# Editing a nanobody against an alkyl hydroperoxide reductase domain

The surface this nanobody covered was a patch of short strands and loops with a helix alongside, offering proline, valine and methionine side chains among exposed backbone groups. It belongs to an alkyl hydroperoxide reductase subunit C/thiol specific antioxidant domain-containing protein from Chloroflexota. All structures and outcomes here were computed, and none was tested experimentally.

Target sequence: MKDANHDSRAFIDIGEIVPAFTLPGSDGMPYSPWMYKQREHLLLIILLSTANSEARGLLRAFAREYRSLREEECALLVISTDTVVGNLQAQEELHLPFPLLADPKGEVIKRYTGWDEVDKKVLPSIVLADRYGALYRQWVEEKEEKLVGIDEIIENLRYLNRLCSL

Starting nanobody: DVQLVESGGGLVQAGGSLRLSCAASGFTVSSNYLYWGRQAPGKGREWVSFIDGDGGETAYASSVKGRFTISRDNAKNTLYLQMNNLKPEDTALYYCAKMDLENPYGAVSWGQGTQVTVSS

The two are predicted to dock like this:
Amino acid sequence: MKDANHDSRAFIDIGEIVPAFTLPGSDGMPYSPWMYKQREHLLLIILLSTANSEARGLLRAFAREYRSLREEECALLVISTDTVVGNLQAQEELHLPFPLLADPKGEVIKRYTGWDEVDKKVLPSIVLADRYGALYRQWVEEKEEKLVGIDEIIENLRYLNRLCSL
Amino acid sequence: DVQLVESGGGLVQAGGSLRLSCAASGFTVSSNYLYWGRQAPGKGREWVSFIDGDGGETAYASSVKGRFTISRDNAKNTLYLQMNNLKPEDTALYYCAKMDLENPYGAVSWGQGTQVTVSS
């Protein structure tokens, strides 16, 4: 069984520190992975946009299970090409308990996943970094509805937390 | 050198108005993400209003929406906050801020702030 097959679209090597960034959140405040180091695990959801029904369905599912994510000491940030104002509207409409980060030019997105500037395509991705900022696991898909579900993410977090607690 | 200097604060009665100014140097207000924040005594900093550098899109915290207006004057390189229908709970140190998006650690350049005191 070849590990490289499931990582054929891997953009960050396991154990590497995830790419650094600062992006404006839907609350008008800056966010960076550095803010979570030595405190919490970090889950990044990377999308083209939060406006379409598939993306909104995904975000609602994470909102419903957000408490379970927080119980595993994991923060959640979403990155898309939307503007800060558009993200604030989406956060309010969907009642999201986590910030939406604006990357309209894709400068951060392209360091995390597949990015096609000409066709404005983003390969939806979920990135799980441990509390030291190192990549634990990355999922990359062609469509939002194919992304890993939150139950599997919680299982990964519980395993990760058992390793740290011993 | 990035500098942000606020002015226009003062003492005002509830229901009154104030206009805050933030003079910027070392960067242009027209091309940066800028916001007003405030810090009430004994409380943490909270954001108040945001303006997008490119499109001029604006957003407001729910506590001030409809009462406060953020704007800018590109010729004067100055950011403004018009505050109407002020309430005692608006009493705070008001500061403008620039996100340093090139800094990967989430750095923000802050002004020193201007005090707003709303008496009942």

Each mutant was built on, and compared with, the best design so far, called the incumbent. Edited residues always belong to the binder.

## Tyr33 to Leu, Glu57 to Asp, Gly106 to Lys

In the prediction, these edits appeared highly detrimental to binding. Tyr33 had rested against target Pro24 and Val84, while Glu57 and the Gly106 backbone had hydrogen-bonded to target Thr83 and Thr22, respectively. The mutant could not be placed reliably, leaving the cause unclear.

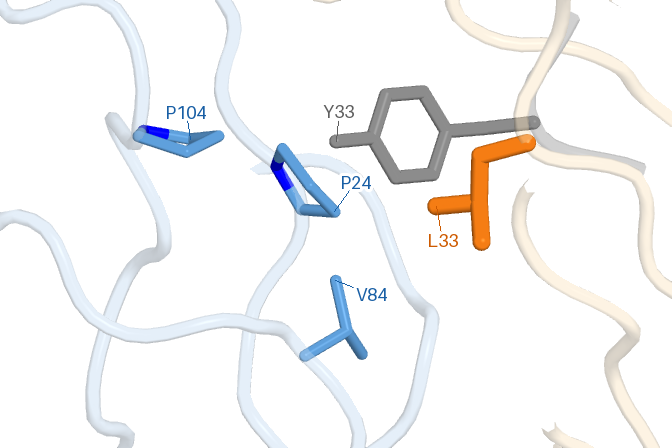
Tyr33 to Leu, with the old side chain gray, the new one orange, and target Pro24, Val84 and Pro104 blue. Here and below, any dashes link polar atoms that lie close in one sampled model; some don't hold up in repeat predictions, and the text doesn't count them.

## Phe50 to Leu, Leu101 to Pro, Gly106 to Glu

Introducing these edits was predicted to lower binding sharply. Phe50 had covered target Gly28 and Val84, and Leu101 had lain along target Thr22, Leu23 and Pro24. No dependable pose emerged; proline may have distorted the binder's CDR3 loop, but its effect was not isolated.

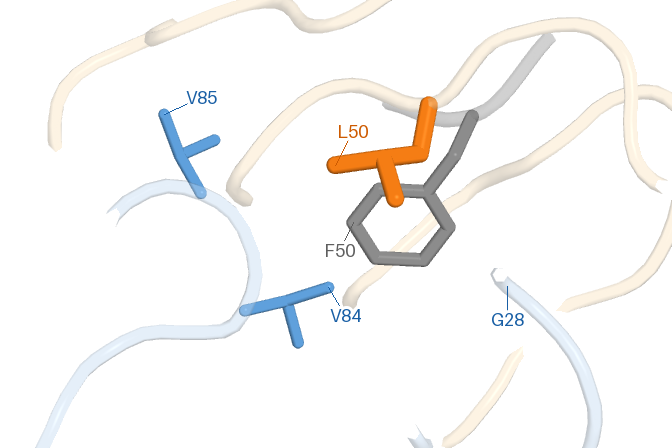
Phe50 to Leu beside target Gly28, Val84 and Val85.

## Tyr33 to Val, Asn103 to His, Tyr105 to Phe

This mutant was expected to bind far more weakly than the incumbent. Besides removing the ring at position 33, it altered Asn103, whose backbone had bonded to target Thr22, and Tyr105, which had met target Trp34. Its own contacts were too uncertain to interpret.

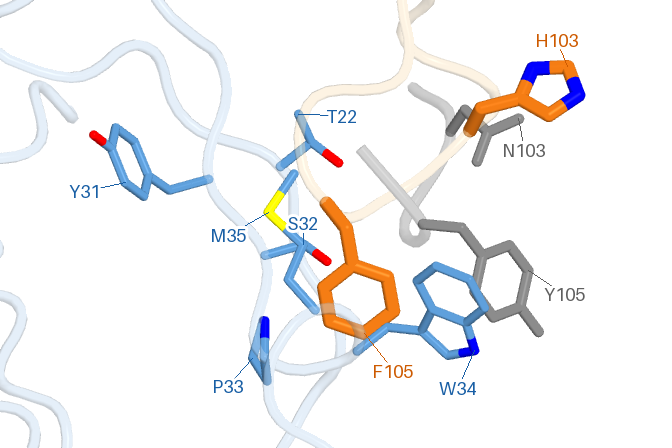
Tyr105 to Phe and Asn103 to His, overlaid on the earlier pose near target Thr22, Ser32 and Trp34.

## Tyr33 to Phe, Phe50 to Ser, Gly106 to Asn

Per the model, this combination probably impaired recognition severely. Tyr33 and Phe50 had both leaned on target Val84, and a small, polar serine would replace little of that nonpolar cover. Without a trustworthy pose, however, the blame could not be divided.

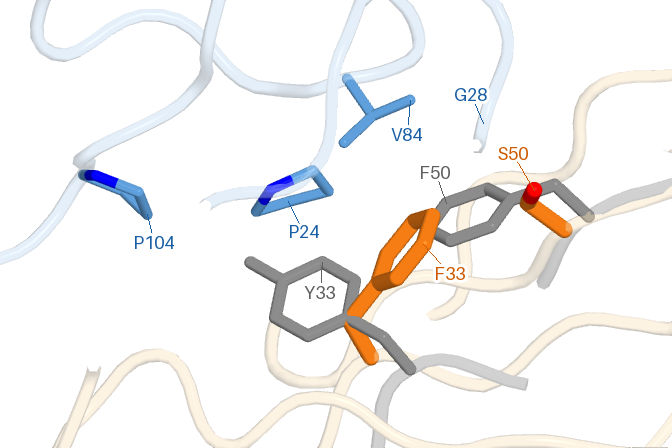
Tyr33 to Phe and Phe50 to Ser near target Pro24, Gly28 and Val84.

## Phe50 to Arg

By the model's reckoning, the Phe50 to Arg mutant was a much weaker binder than the incumbent. This edit alone left the nanobody without a convincing placement. The surface at target Gly28 and Val84 presumably suited a flat, hydrophobic ring better than a charged group that is costly to take out of water.

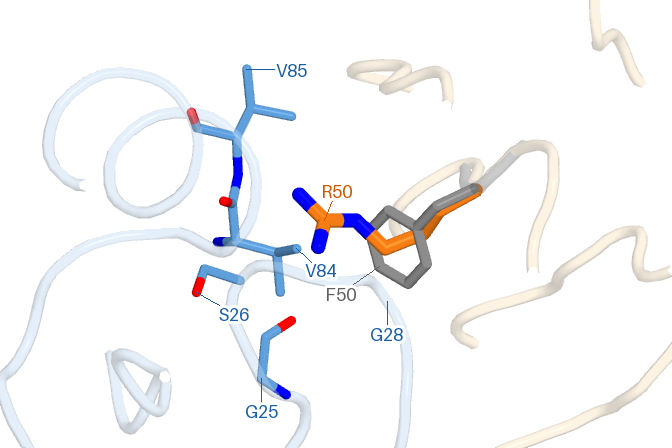
Phe50 to Arg, overlaid on the earlier pose near target Gly28, Val84 and Val85.

## Gly55 to Asn, Glu57 to Phe, Ala107 to Gly

In the prediction, these edits appeared highly beneficial to binding. Glu57 had hydrogen-bonded to target Thr83 and touched Val85; Phe57 instead lay across Val84, Val85 and Leu88 on the target helix. Asn55 only grazed target Thr83 and Val85, and position 107 made no lasting contact before or after.

The pose also shifted: binder Tyr35 gained a hydrogen bond to the target's Gly28 backbone, while binder Met99 left target Gly28 and Met29. Covering the hydrophobic helix was a plausible source of the gain, though the edits were not separated here. All three were carried forward in the new incumbent.

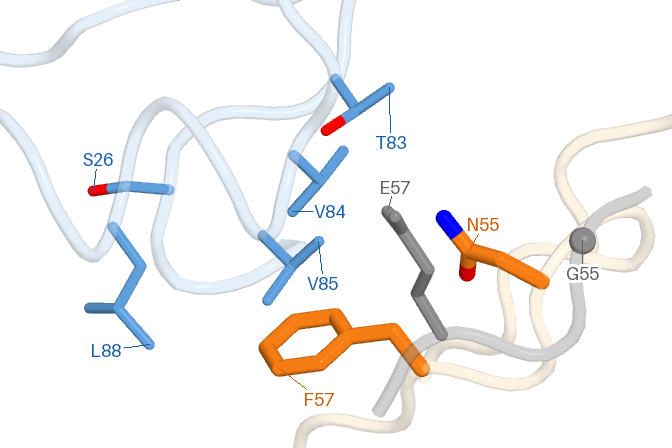
Glu57 to Phe and Gly55 to Asn beside target Thr83, Val84, Val85 and Leu88.

## Met99 to Leu

Introducing Met99 to Leu was predicted to raise binding. Methionine had reached target Thr22, Leu23, Pro24 and Pro30. Leucine kept only Thr22 and Leu23, while binder Leu101 gained contact with target Leu23. The contacts alone did not explain the improvement, though a less flexible hydrophobic side chain may have fitted more easily. This mutant became the incumbent.

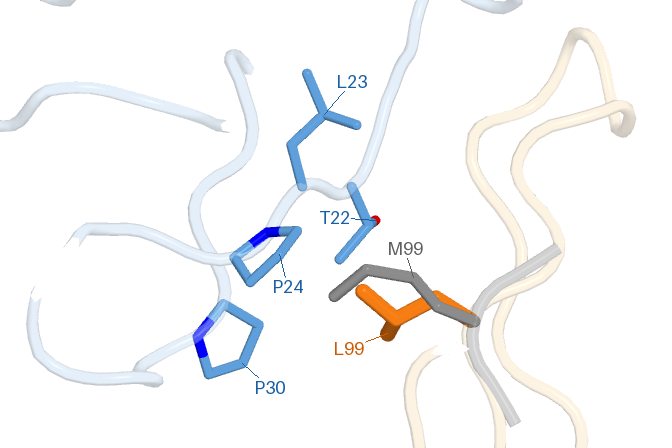
Met99 to Leu beside target Thr22, Leu23, Pro24 and Pro30.

## Tyr33 to Leu, Tyr35 to Phe, Tyr105 to Phe

Compared with the incumbent, this mutant was expected to bind much more weakly. In a shifted pose, Leu33 kept target Pro24 but lost Val84, and Phe35, lacking a hydroxyl, lost the bond to target Gly28. Where Tyr105 had only brushed target Ala20, Phe105 settled into a broad target patch including Phe21, Val108 and Tyr112. That new contact evidently did not offset the other changes.

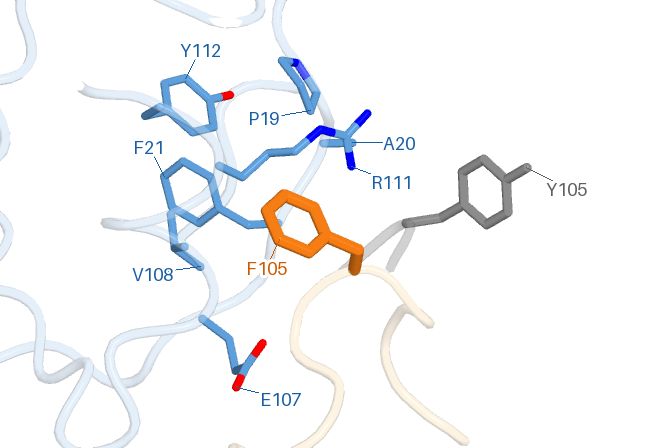
Tyr105 to Phe near target Ala20, Phe21, Val108 and Tyr112, with the old binder overlaid on the new pose.

## Tyr35 to Pro, Pro104 to Arg, Gly106 to Leu

Per the model, these edits probably did great harm to recognition. Tyr35 and Gly106 had hydrogen-bonded to target Gly28 and Thr22, while binder Pro104 had made only glancing contact. No reliable complex emerged. Proline could not supply tyrosine's bond and may also have disturbed the nanobody's strand.

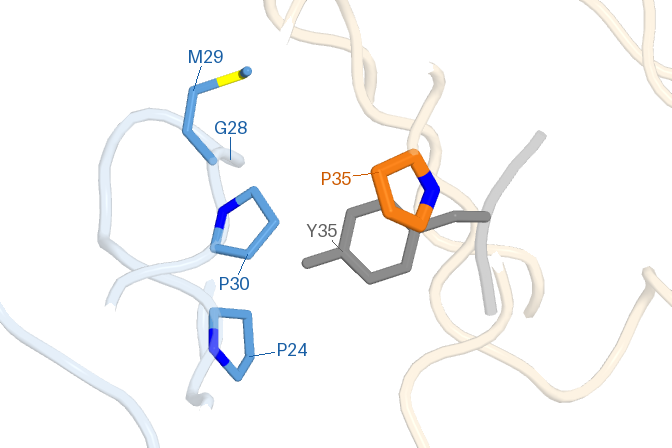
Tyr35 to Pro beside target Gly28, Met29 and Pro30.

## Leu99 to Asn

The model rated the Leu99 to Asn mutant a far weaker binder than the incumbent. Leucine had nestled against target Thr22 and Leu23, whereas asparagine merely skimmed Thr22. Binder Leu101 found new contacts, but binder Tyr33 lost target Val84 and binder Tyr35 lost its bond to target Gly28. Since leucine and asparagine are similar in size, polarity was the likely problem.

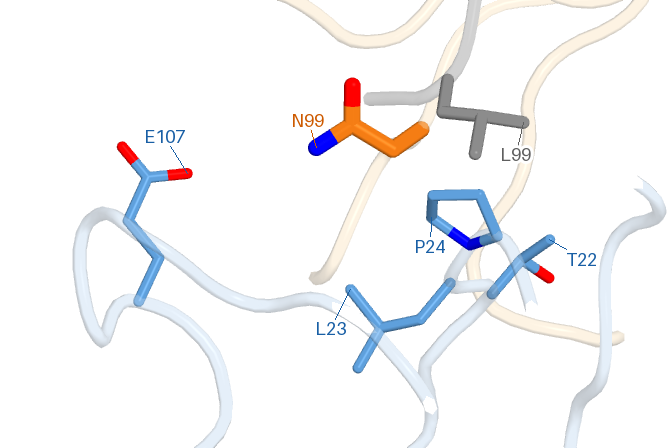
Leu99 to Asn beside target Thr22, Leu23 and Pro24.

## Phe57 to Asp

Phe57 to Asp appeared strongly detrimental to predicted binding. The ring had spanned target Val84, Val85 and Leu88, but aspartate reached only Val85. A short, charged side chain seemed a poor match for this greasy helix face, supporting the idea that Phe57 had contributed to the earlier gain.

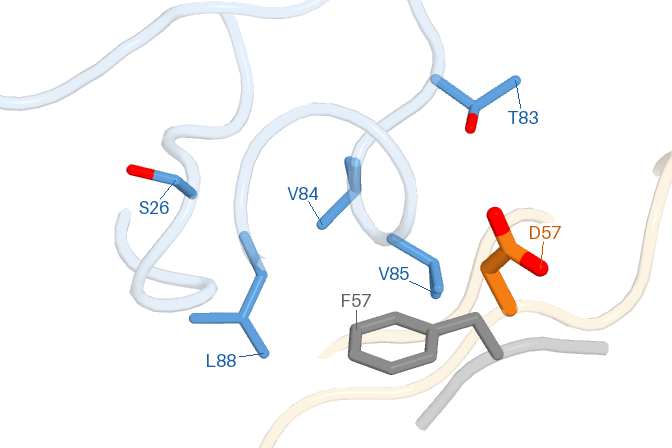
Phe57 to Asp beside target Val84, Val85 and Leu88.

## Tyr35 to Arg, Phe57 to Tyr, Tyr105 to Phe

Introducing this trio was computed to lower binding steeply. Arg35 retained the hydrogen bond to target Gly28 but lost the ring's contacts with Gly28 and Pro30. Tyr57 held only Val85 of the target helix, and Phe105 met target Trp34. As the pose shifted, binder Trp47 left target Met29 and Pro30 for Leu88. Preserving the hydrogen bond was apparently not enough.

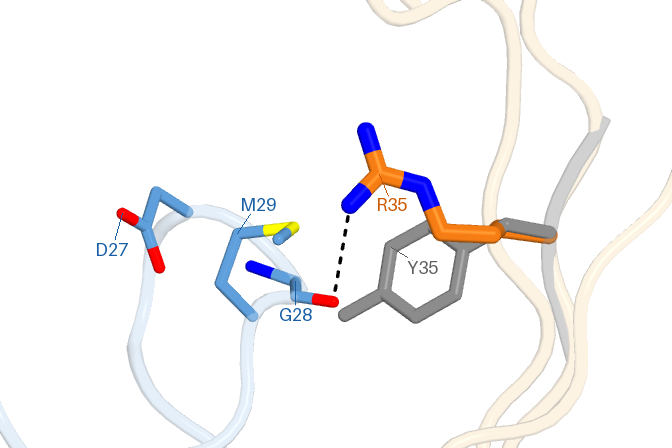
Tyr35 to Arg near target Asp27, Gly28 and Met29, with the old binder overlaid on the new pose.

## Tyr33 to Arg, Phe57 to Tyr, Gly106 to Tyr

This mutant was expected to hold the target far more loosely than the incumbent did. It put a charge where Tyr33 had met nonpolar target Pro24 and Val84, added a hydroxyl to Phe57, and added bulk where Gly106 had bonded to target Thr22. Any of these might have mattered, and the pose remained unresolved.

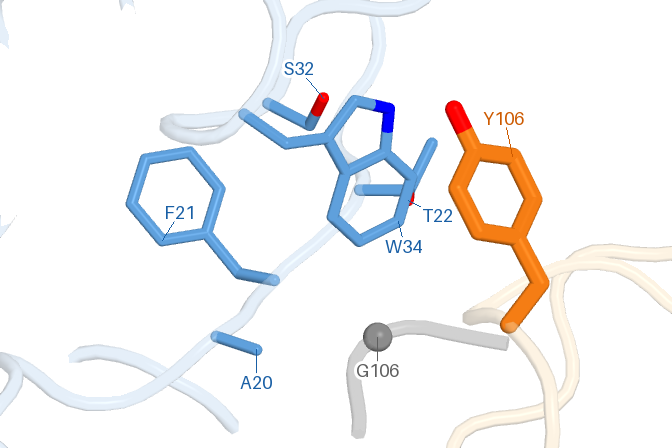
Gly106 to Tyr, overlaid on the earlier pose near target Ala20, Thr22 and Trp34.

## Tyr33 to Trp, Tyr35 to Val, Phe50 to Val

According to the model, these edits probably weakened recognition drastically. The original rings had together covered target Pro24, Gly28, Pro30 and Val84. Enlarging one and replacing the others with valine may have spoiled that fit, although no credible pose was available to show how.

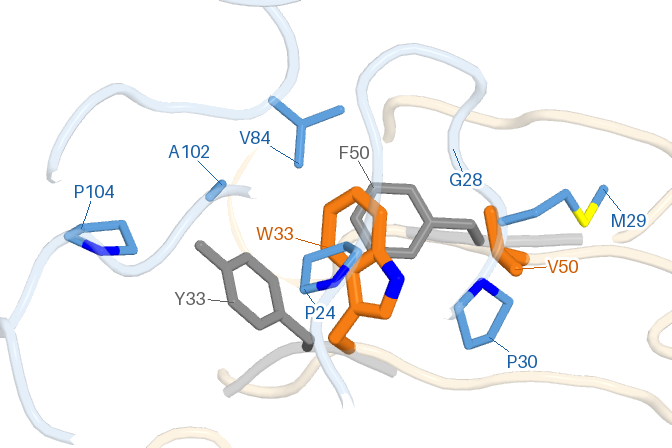
Tyr33 to Trp and Phe50 to Val near target Pro24, Gly28 and Val84.

## Tyr33 to Ile, Phe50 to Leu, Leu99 to Asn

By the model's reckoning, this mutant bound much less well than the incumbent. It gave up both rings over target Pro24 and Val84, and its placement was uncertain. Because Leu99 to Asn had already been unfavorable alone, the result said little about the other edits.

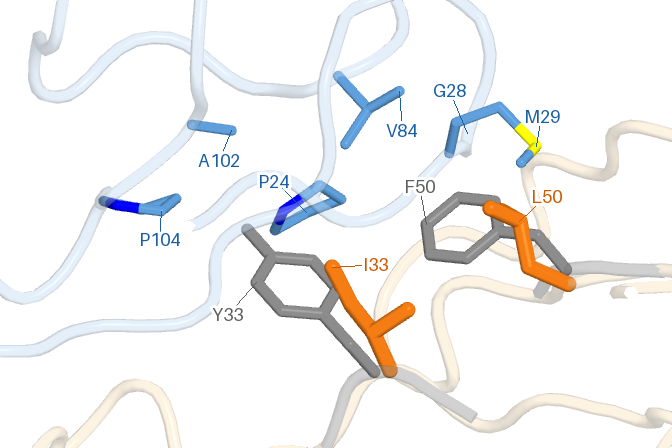
Phe50 to Leu and Tyr33 to Ile, overlaid on the earlier pose near target Pro24, Gly28 and Val84.

## Phe50 to Tyr, Ala59 to Gln, Leu99 to Asp

These edits appeared very damaging to modelled binding. Phe50 and Leu99 had made nonpolar contacts, while Ala59 had just reached target Asp27 and Gly28. A charge at position 99 was a reasonable suspect given the asparagine result, but no firm pose emerged to support that inference.

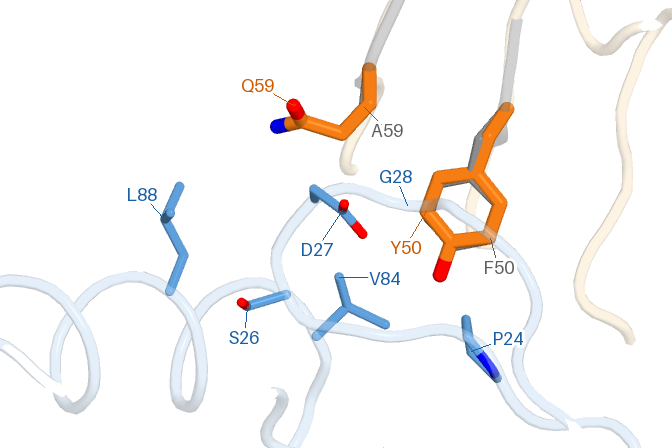
Phe50 to Tyr and Ala59 to Gln, overlaid on the earlier pose near target Asp27, Gly28 and Val84.

## The resulting design

The best design overall was the Met99 to Leu mutant, which also carried Gly55 to Asn, Glu57 to Phe and Ala107 to Gly. It was predicted to bind far better than the starting nanobody, with a confidently modelled interface.

Final sequence: DVQLVESGGGLVQAGGSLRLSCAASGFTVSSNYLYWGRQAPGKGREWVSFIDGDNGFTAYASSVKGRFTISRDNAKNTLYLQMNNLKPEDTALYYCAKLDLENPYGGVSWGQGTQVTVSS

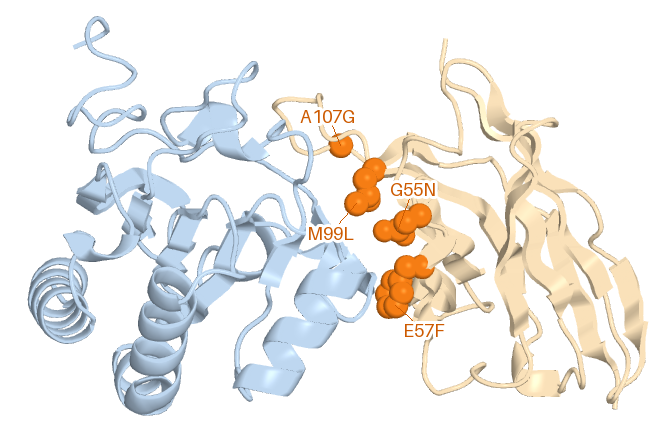
The whole final complex, with the target pale blue, the binder pale orange and side chains that differ from the start as orange spheres.

## What this target wants from a binder

The predictions favored hydrophobic cover secured by hydrogen bonds involving backbone groups. Single edits gave the clearest preferences: phenylalanine at binder position 50 against target Gly28 and Val84, phenylalanine at 57 across target Val84, Val85 and Leu88, and leucine at 99 beside target Thr22 and Leu23.

Around these, the favored design kept Tyr33 over target Pro24 and Val84, Tyr35 bonded to target Gly28, and Trp47 against target Met29 and Pro30. Binder Leu101 met target Leu23 and Glu107, with its backbone bonded to Arg111. Binder Gly106 and Val108 engaged target Thr22 through a backbone bond and side-chain contact, respectively. These positions were edited only in combinations or not at all, so their requirements were less certain.

Above all, the predictions argued against charged or strongly polar side chains at binder positions 50, 57 and 99. More tentatively, they discouraged replacing the tyrosines at 33 and 35 or adding a side chain at 106.